A binder at this site on bacterial redox-active disulfide protein 2 faces a mixed chemical problem. Aromatic and aliphatic side chains, spread over helices, strands and loops, lie among hydroxyls and backbone groups that are costly to strip of water.

Target sequence: MVEAEAAKTIAGVKVLGSGCAKCHALEDATRAALAELHMETTIDHVTDFSQIATYGVMTTPALVVDDKVVSYGKVLKKDEAKALIQKVRG

Starting nanobody (VHH): QLQLVESGGGLVQAGGSLRLSCTASGSYDAMGWFRQGPGKEREFVASIETRDGDTYYADSVKGRFTISRDNAKNTLYLQMNSLKSEDTAVYYCAAETPDYDGYPKMHWGKGTRVTVSS

The predicted pose of the binder on its target:
């Protein structure tokens, strides 16, 4: 059965990386930032490097906000993630 | 300026082995190999991150290909074992650096051809 996907909006927050401790730390900080902004806290964690590479990224973890890579190769603190999310979403 | 020079491509029989090399002339956050087969889009093969040395592989090459680098020579390697006809492709060395605004930017070599005969 085909269903409507939230991805049709090309919106959403993704963490790119193999699922290591750094990736989880970035995800936790990002989720806390989204919650503080009163935004949807669902985060897609992309672990397949064939898919990750389509974003033009080989250095992980990386943060994608609404189809834009806003950070790569580092673990953001909550306030850093919050600032980057607001920069994209206003 | 980052410059990437590949070598090591050639003709090899199925089941054989080949080692690709890529010498870089700058600094980078990660390096990797991509490939483009006849009539296909370029696809990811393997990568290595500079800081931690972590390596990643496409499912189609896991257990057969090994990525490594020699820091002293600033050279990236791809050891390809148990080669199959579907591995026939032009293999590209790629490197990732920050762009002017700090976003990731991919740099590409010119490629080296690998042909696997049956």
């Amino acid at each position: 059965m085909v269903e409507a996907e939230a991805a049709k909006t090309i919106a959403g927050v993704k963490v790119l990386g193999s699922g290591c401790a750094k990736c989880h730390a970035l995800e936790d900080a990002t989720r806390a930032a989204l919650a503080e902004l009163h935004m949807e806290t669902t985060i897609d964690h992309v672990t397949d490097f064939s898919q990750i590479a389509t974003y033009g990224v080989m250095t992980t973890p990386a943060l994608v906000v609404d189809d834009k890579v806003v950070s790569y190769g580092k673990v953001l603190k909550k306030d850093e993630a919050k600032a980057l999310i607001q920069k994209v979403r206003g | 300026q980052l410059q990437l020079v590949e070598s090591g491509g050639g003709l090899v029989q199925a089941g054989g082995s080949l080692r690709l090399s890529c010498t870089a002339s700058g600094s980078y956050d990660a390096m990797g190999w991509f490939r483009q087969g006849p009539g296909k889009e370029r696809e990811f093969v393997a990568s290595i991150e500079t800081r931690d040395g972590d390596t990643y592989y496409a499912d189609s090459v896991k257990g057969r290909f090994t990525i490594s680098r020699d820091n002293a020579k600033n050279t990236l390697y791809l050891q390809m074992n148990s080669l199959k006809s579907e591995d026939t492709a032009v293999y590209y060395c790629a490197a990732e650096t920050p762009d002017y605004d700090g976003y990731p930017k991919m740099h590409w070599g010119k490629g080296t051809r690998v042909t696997v005969s049956s």

All structures are computed, so every effect on binding is a prediction rather than a measurement. Residues are numbered sequentially along each chain, not by an antibody scheme. Each candidate makes substitutions in the incumbent, the best binder so far, and is compared with it.

## Candidate 1: Y56L

Binder Y56, just past CDR2, rests against target S18 and F49. Leucine is expected to reduce affinity, and the starting design stays. L56 keeps only the F49 contact, while binder F44 loses target S50 and A53, suggesting that the ring helps seat the neighboring framework.

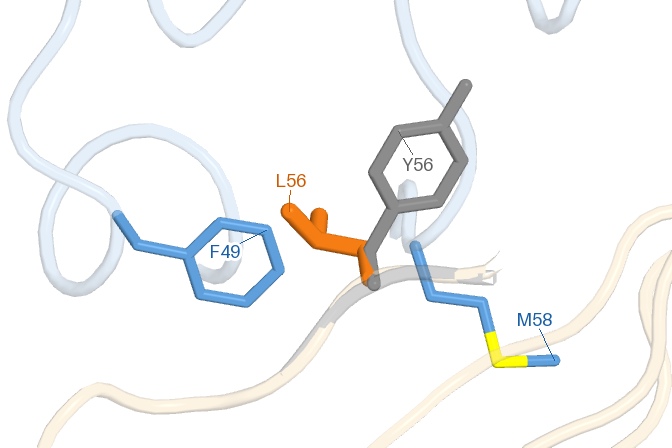
Y56L near target F49 and M58, with the old binder laid onto the new pose (old side chain gray, new orange, target blue). The close-ups each come from a single predicted structure, whose polar contacts are dashed; the description keeps to bonds found in a majority of the models.

## Candidate 2: S47T

Framework residue S47 touches target M58. Threonine should leave affinity about unchanged in the model and is not adopted. T47 contacts target F49 instead, perhaps an even trade.

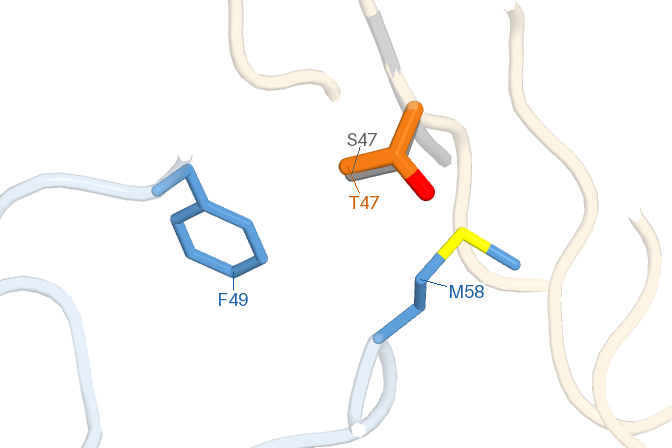
S47T beside target F49 and M58.

## Candidate 3: Y28S

In CDR1, Y28 has no steady contact with the target. Serine is expected to enhance affinity, and this candidate becomes the incumbent. S28 also lacks a partner, and although binder Y103 gains target V70, the contacts do not clearly explain the benefit.

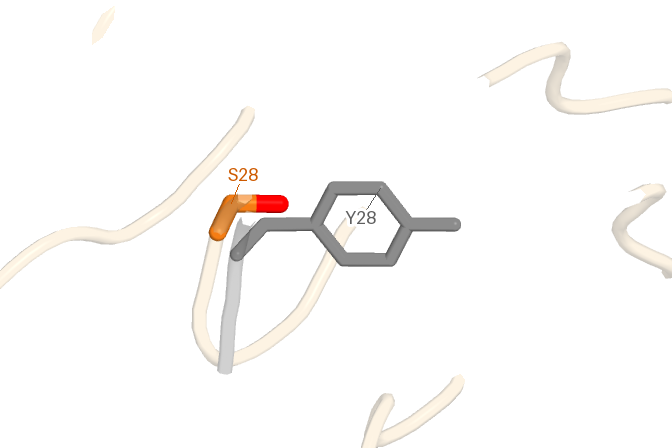
Y28S, with no target residue near enough to draw.

## Candidate 4: Y103E+P104F

In CDR3, Y103 lies against target V69 and V70, and P104 against V69 and Y72. The pair is expected to reduce affinity and is dropped. E103 makes no lasting contact, and F104 retains only Y72. A carboxylate may suit the valines poorly, or the loop may need proline's rigidity; the two effects cannot be separated.

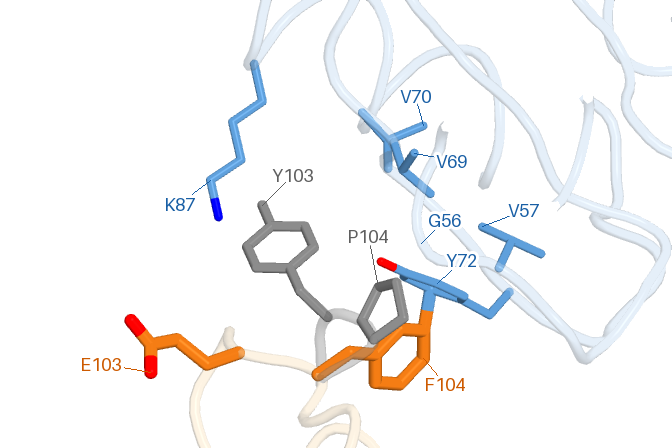
Y103E+P104F with target residues including V69, V70 and Y72.

## Candidate 5: M106F

Near the end of CDR3, M106 meets target G56 and M58. Phenylalanine is expected to enhance affinity and is carried forward. F106 keeps both partners and adds target V57, which binder P104 now reaches too. The broad, rigid ring probably covers this nonpolar stretch of loop better than a flexible chain does.

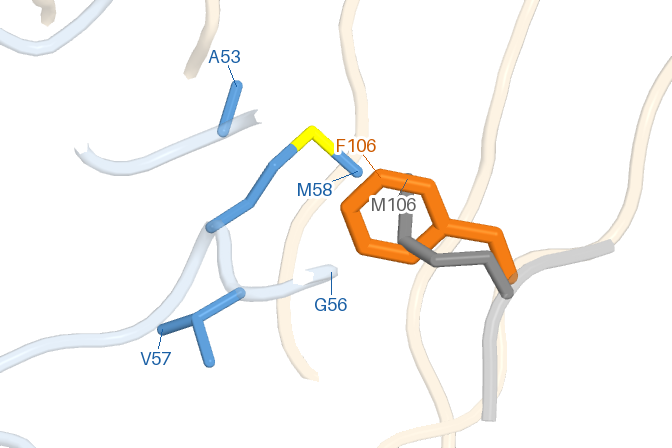
M106F beside target A53, G56, V57 and M58.

## Candidate 6: E96S

E96 in CDR3 contacts target V57, M58 and Y72, and hydrogen-bonds to the backbone of M58 and T59 and to the T59 side chain. Serine is expected to reduce affinity sharply, so the incumbent stands. S96 only grazes M58, and binder D29 and P98 lose packing against target Y72. Serine is presumably too short to replace the carboxylate's bonds.

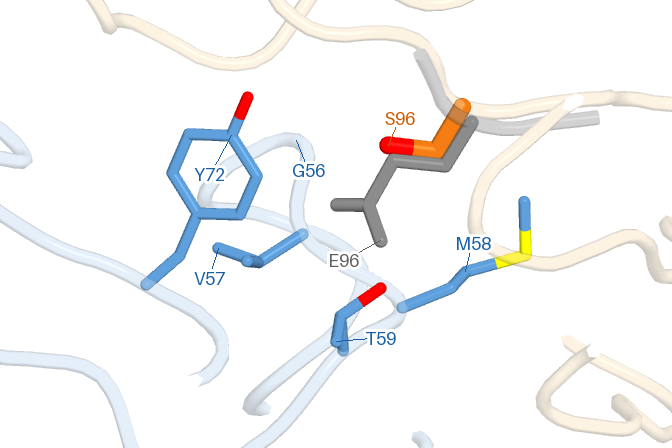
E96S with target V57, M58, T59 and Y72.

## Candidate 7: T50W

T50 in CDR2 has no consistent target partner. With tryptophan, predicted affinity is essentially the same, and threonine stays. W50 finds no partner either, so its bulk probably lies outside the interface.

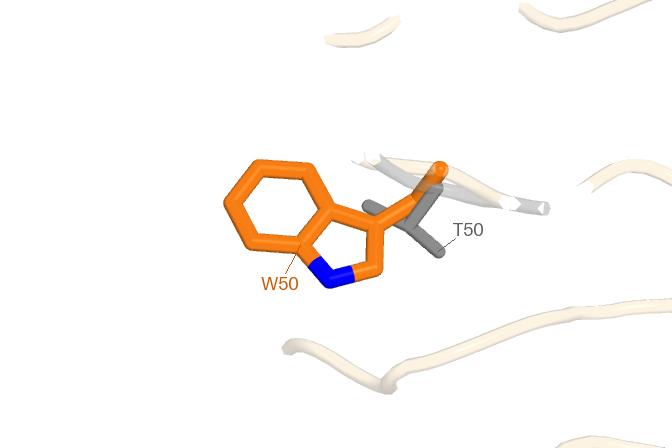
T50W, with no target residue within drawing range.

## Candidate 8: D29Y

D29 in CDR1 touches target T59 and Y72 and hydrogen-bonds to the latter. Tyrosine is expected to reduce affinity greatly and is rejected. Y29 still touches both residues, but the hydrogen bond disappears, as does the contact of binder P98 with Y72. A compact acceptor for the target's hydroxyl seems to matter more here than added surface.

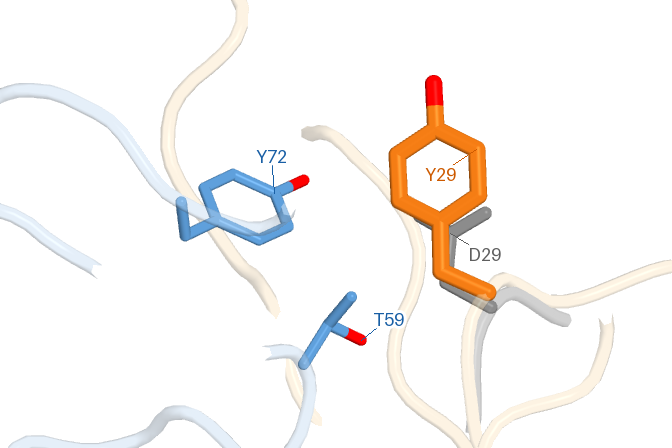
D29Y beside target T59 and Y72.

## Candidate 9: Y56E

In the incumbent, binder Y56 leans on target F49. Glutamate is expected to reduce affinity steeply and is not kept. E56 still reaches F49, but losses elsewhere include a hydrogen bond from binder E49 to target T60. A charge is probably a poor neighbor for the phenyl ring and may unsettle nearby polar contacts.

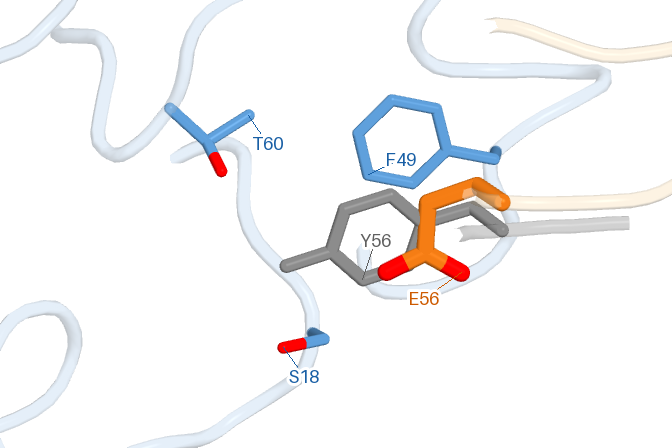
Y56E with target S18, F49 and T60.

## Candidate 10: Y56L

Leucine again replaces the tyrosine that meets target F49, now in a binder carrying Y28S+M106F. It is expected to reduce affinity severely, and the incumbent holds. No reliable binding arrangement emerges, so contacts cannot be read, but both leucine candidates suggest that hydrophobicity alone is insufficient here.

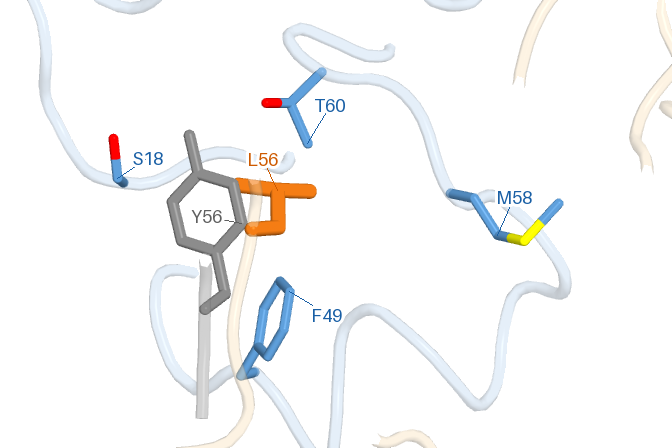
Y56L with target S18, F49, M58 and T60.

## Candidate 11: Y56F

This substitution removes only the hydroxyl from the binder ring that contacts target F49. Affinity is expected to hold steady, and tyrosine is retained. F56 preserves the contact, which points to the aromatic ring as the useful part.

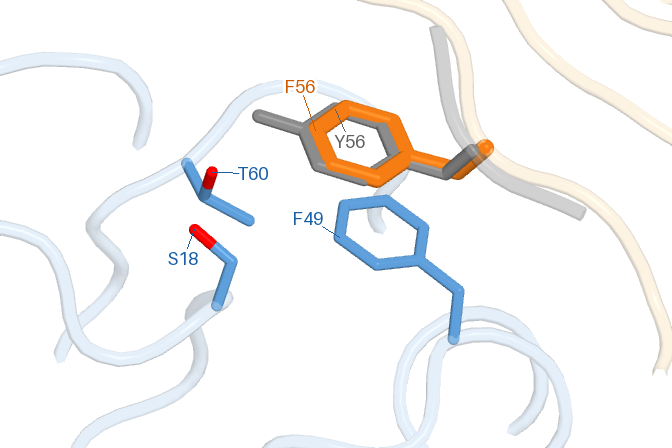
Y56F with target S18, F49 and T60.

## Candidate 12: D101Y+Y103R

Within CDR3, D101 has no stable target contact, while Y103 now only brushes target V69, V70 and Y72. Together the substitutions are expected to enhance affinity, and both enter the incumbent. Y101 remains without a partner, and R103 skims V69 and Y72. These contacts do not explain the gain. The loop's more positive charge might contribute, but neither substitution can be credited alone.

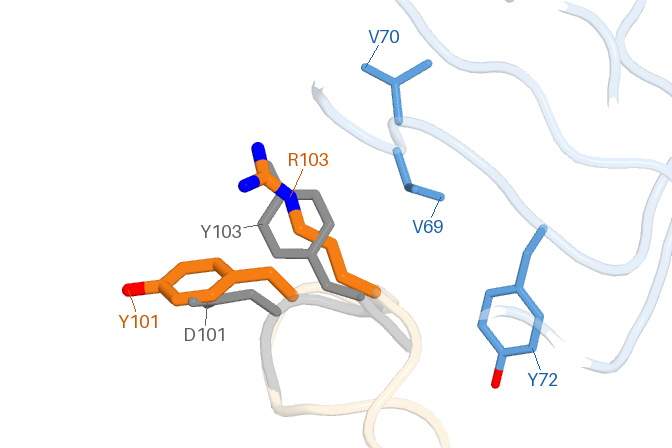
D101Y+Y103R near target V69, V70 and Y72.

## Candidate 13: S47M

The binder's small S47 sits against target M58. Methionine is expected to reduce affinity substantially and is discarded. M47 reaches both target F49 and M58, while binder E49 loses its packing with target T59. Since threonine is tolerated, the longer chain probably crowds the interface.

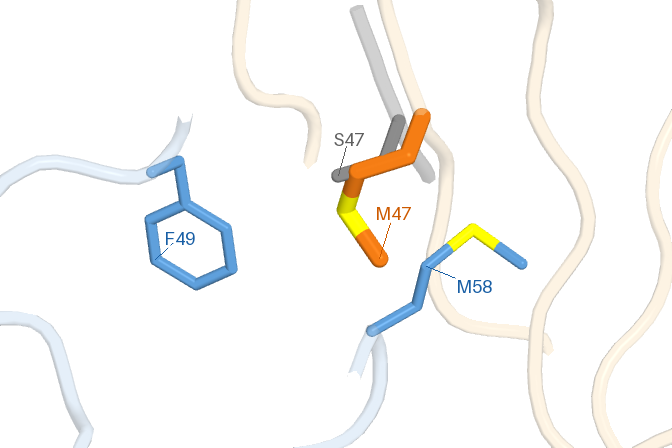
S47M beside target F49 and M58.

## Candidate 14: A95G

At the base of CDR3, A95 makes glancing contact with target M58. Glycine brings no appreciable change in predicted affinity, so alanine remains. G95 is similarly peripheral, implying that the methyl group contributes little.

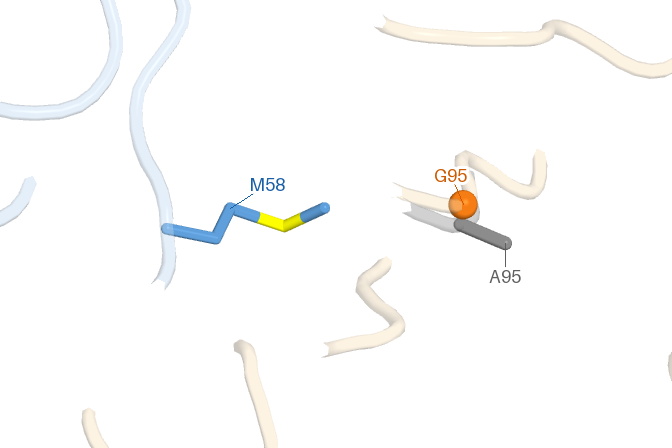
A95G near target M58.

## Candidate 15: E49D+E96S

Binder E49 touches target T59 and hydrogen-bonds to the backbone and side chain of T60. Binder E96 bonds to target M58 and T59 and also contacts V57 and Y72. Shortening both is expected to reduce affinity heavily, and neither change is kept. D49 still touches T59 and S96 grazes M58 and Y72, but the glutamates' hydrogen bonds are gone. A new bond from binder S47 to the target M58 backbone apparently cannot compensate. Because E96S is already costly alone, the share due to E49D is unknown.

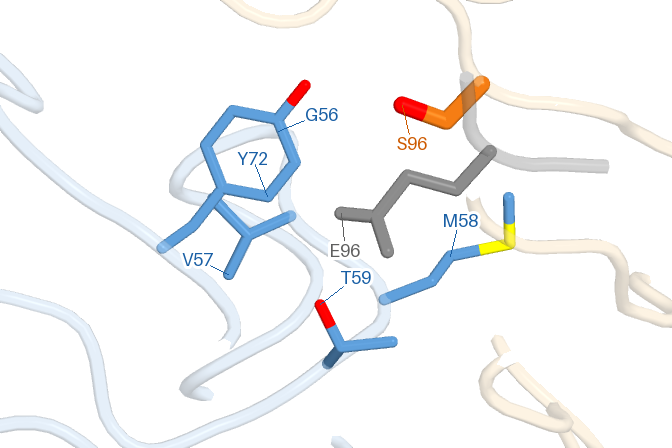
The E96S substitution of this pair, with target V57, M58, T59 and Y72.

## Candidate 16: G32F+S47D

Both framework positions face target M58, with G32 at the edge of contact and S47 against it. The combination is expected to reduce affinity drastically and is set aside. The model cannot place this binder reliably. Bulk at position 32 or buried charge at 47 could each obstruct the space for M58.

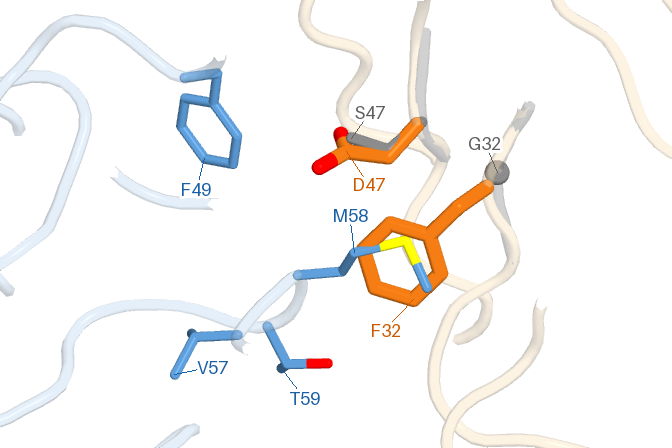
G32F+S47D laid onto the earlier design's pose, with target F49, V57, M58 and T59.

## Candidate 17: E96V

Valine replaces the binder glutamate that contacts target V57 and Y72 and hydrogen-bonds to M58 and T59. This is expected to reduce affinity by a wide margin, leaving the incumbent in place. No dependable complex is obtained. As with serine, the likely cause is loss of a carboxylate that reaches the target loop.

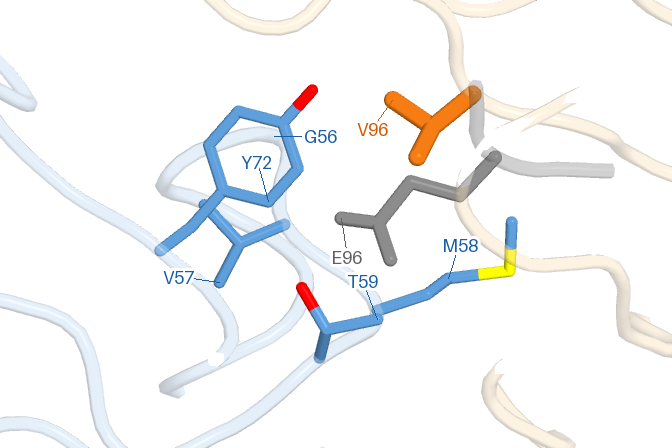
E96V with target V57, M58, T59 and Y72.

## Candidate 18: Y56M

Methionine takes the place of the binder tyrosine lying against target F49. It is expected to reduce affinity strongly and is not adopted. M56 maintains that contact, but the backbone of binder D29 loses its hydrogen bond to target T59. A flexible chain seems unable to supply the flat face that tyrosine and phenylalanine share.

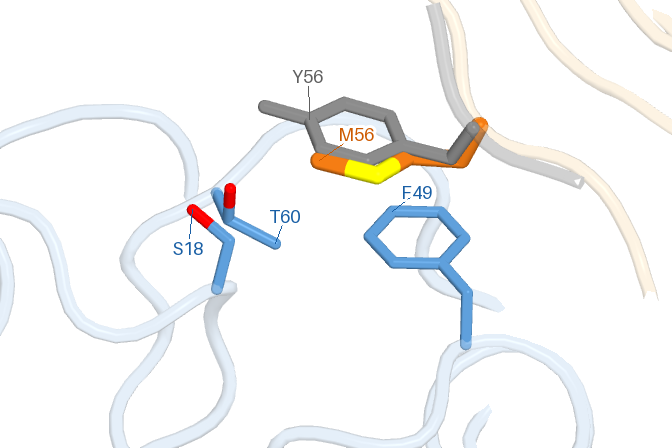
Y56M with target S18, F49 and T60.

## Candidate 19: G32Q

Binder G32 lies just within reach of target M58. Glutamine is expected to reduce affinity markedly, so glycine stays. The binder's placement becomes uncertain, leaving no contacts to interpret. Position 32 probably lacks room for a large side chain, which also fits G32F+S47D.

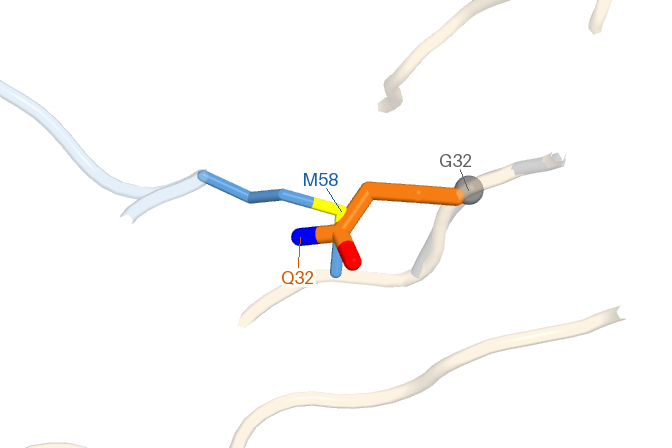
G32Q laid onto the earlier design's pose, beside target M58.

## The resulting design

The best design overall is candidate 12, which carries Y28S+D101Y+Y103R+M106F. Together these substitutions are expected to enhance affinity greatly over the start, and the interface is modeled with confidence.

Final sequence: QLQLVESGGGLVQAGGSLRLSCTASGSSDAMGWFRQGPGKEREFVASIETRDGDTYYADSVKGRFTISRDNAKNTLYLQMNSLKSEDTAVYYCAAETPDYYGRPKFHWGKGTRVTVSS

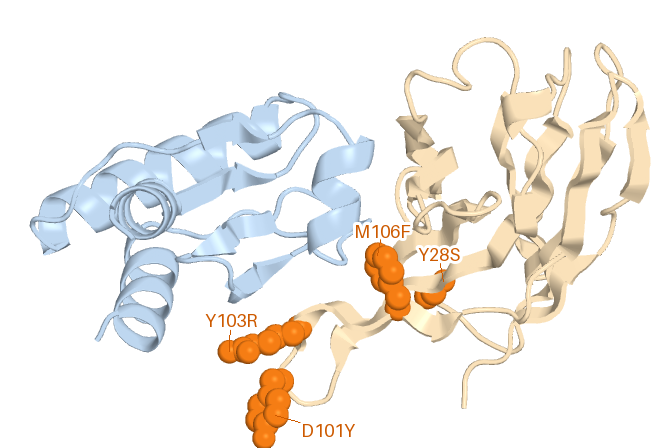
The final complex, with the target pale blue, the binder pale orange and side chains that differ from the start as orange spheres.

## What the target wants

The predictions favor a binder that satisfies the polar groups of the target loop from M58 to T60. Binder E96 bonds to M58 and T59, and neither serine nor valine replaces it. Binder D29 bonds to target Y72 and, through its backbone, to T59. Binder E49 bonds to target T60 and binder D52 forms a salt bridge with target K22, although neither is tested alone.

Around these bonds, the models favor rings on nonpolar surfaces: tyrosine or phenylalanine at binder position 56 against target F49, and phenylalanine at 106 over target G56, V57 and M58. Binder F34 and F44 cover the target helix around A53, and binder P104 reaches target V69 and Y72. Beside target M58, small residues are preferred, with glycine at binder position 32 and serine or threonine at 47.

The changes to avoid, by these predictions, are bulk at binder positions 32 and 47, nonaromatic residues at 56, and loss of the carboxylates at 29 and 96. Peripheral positions such as 28, 50 and 101 appear to offer more freedom.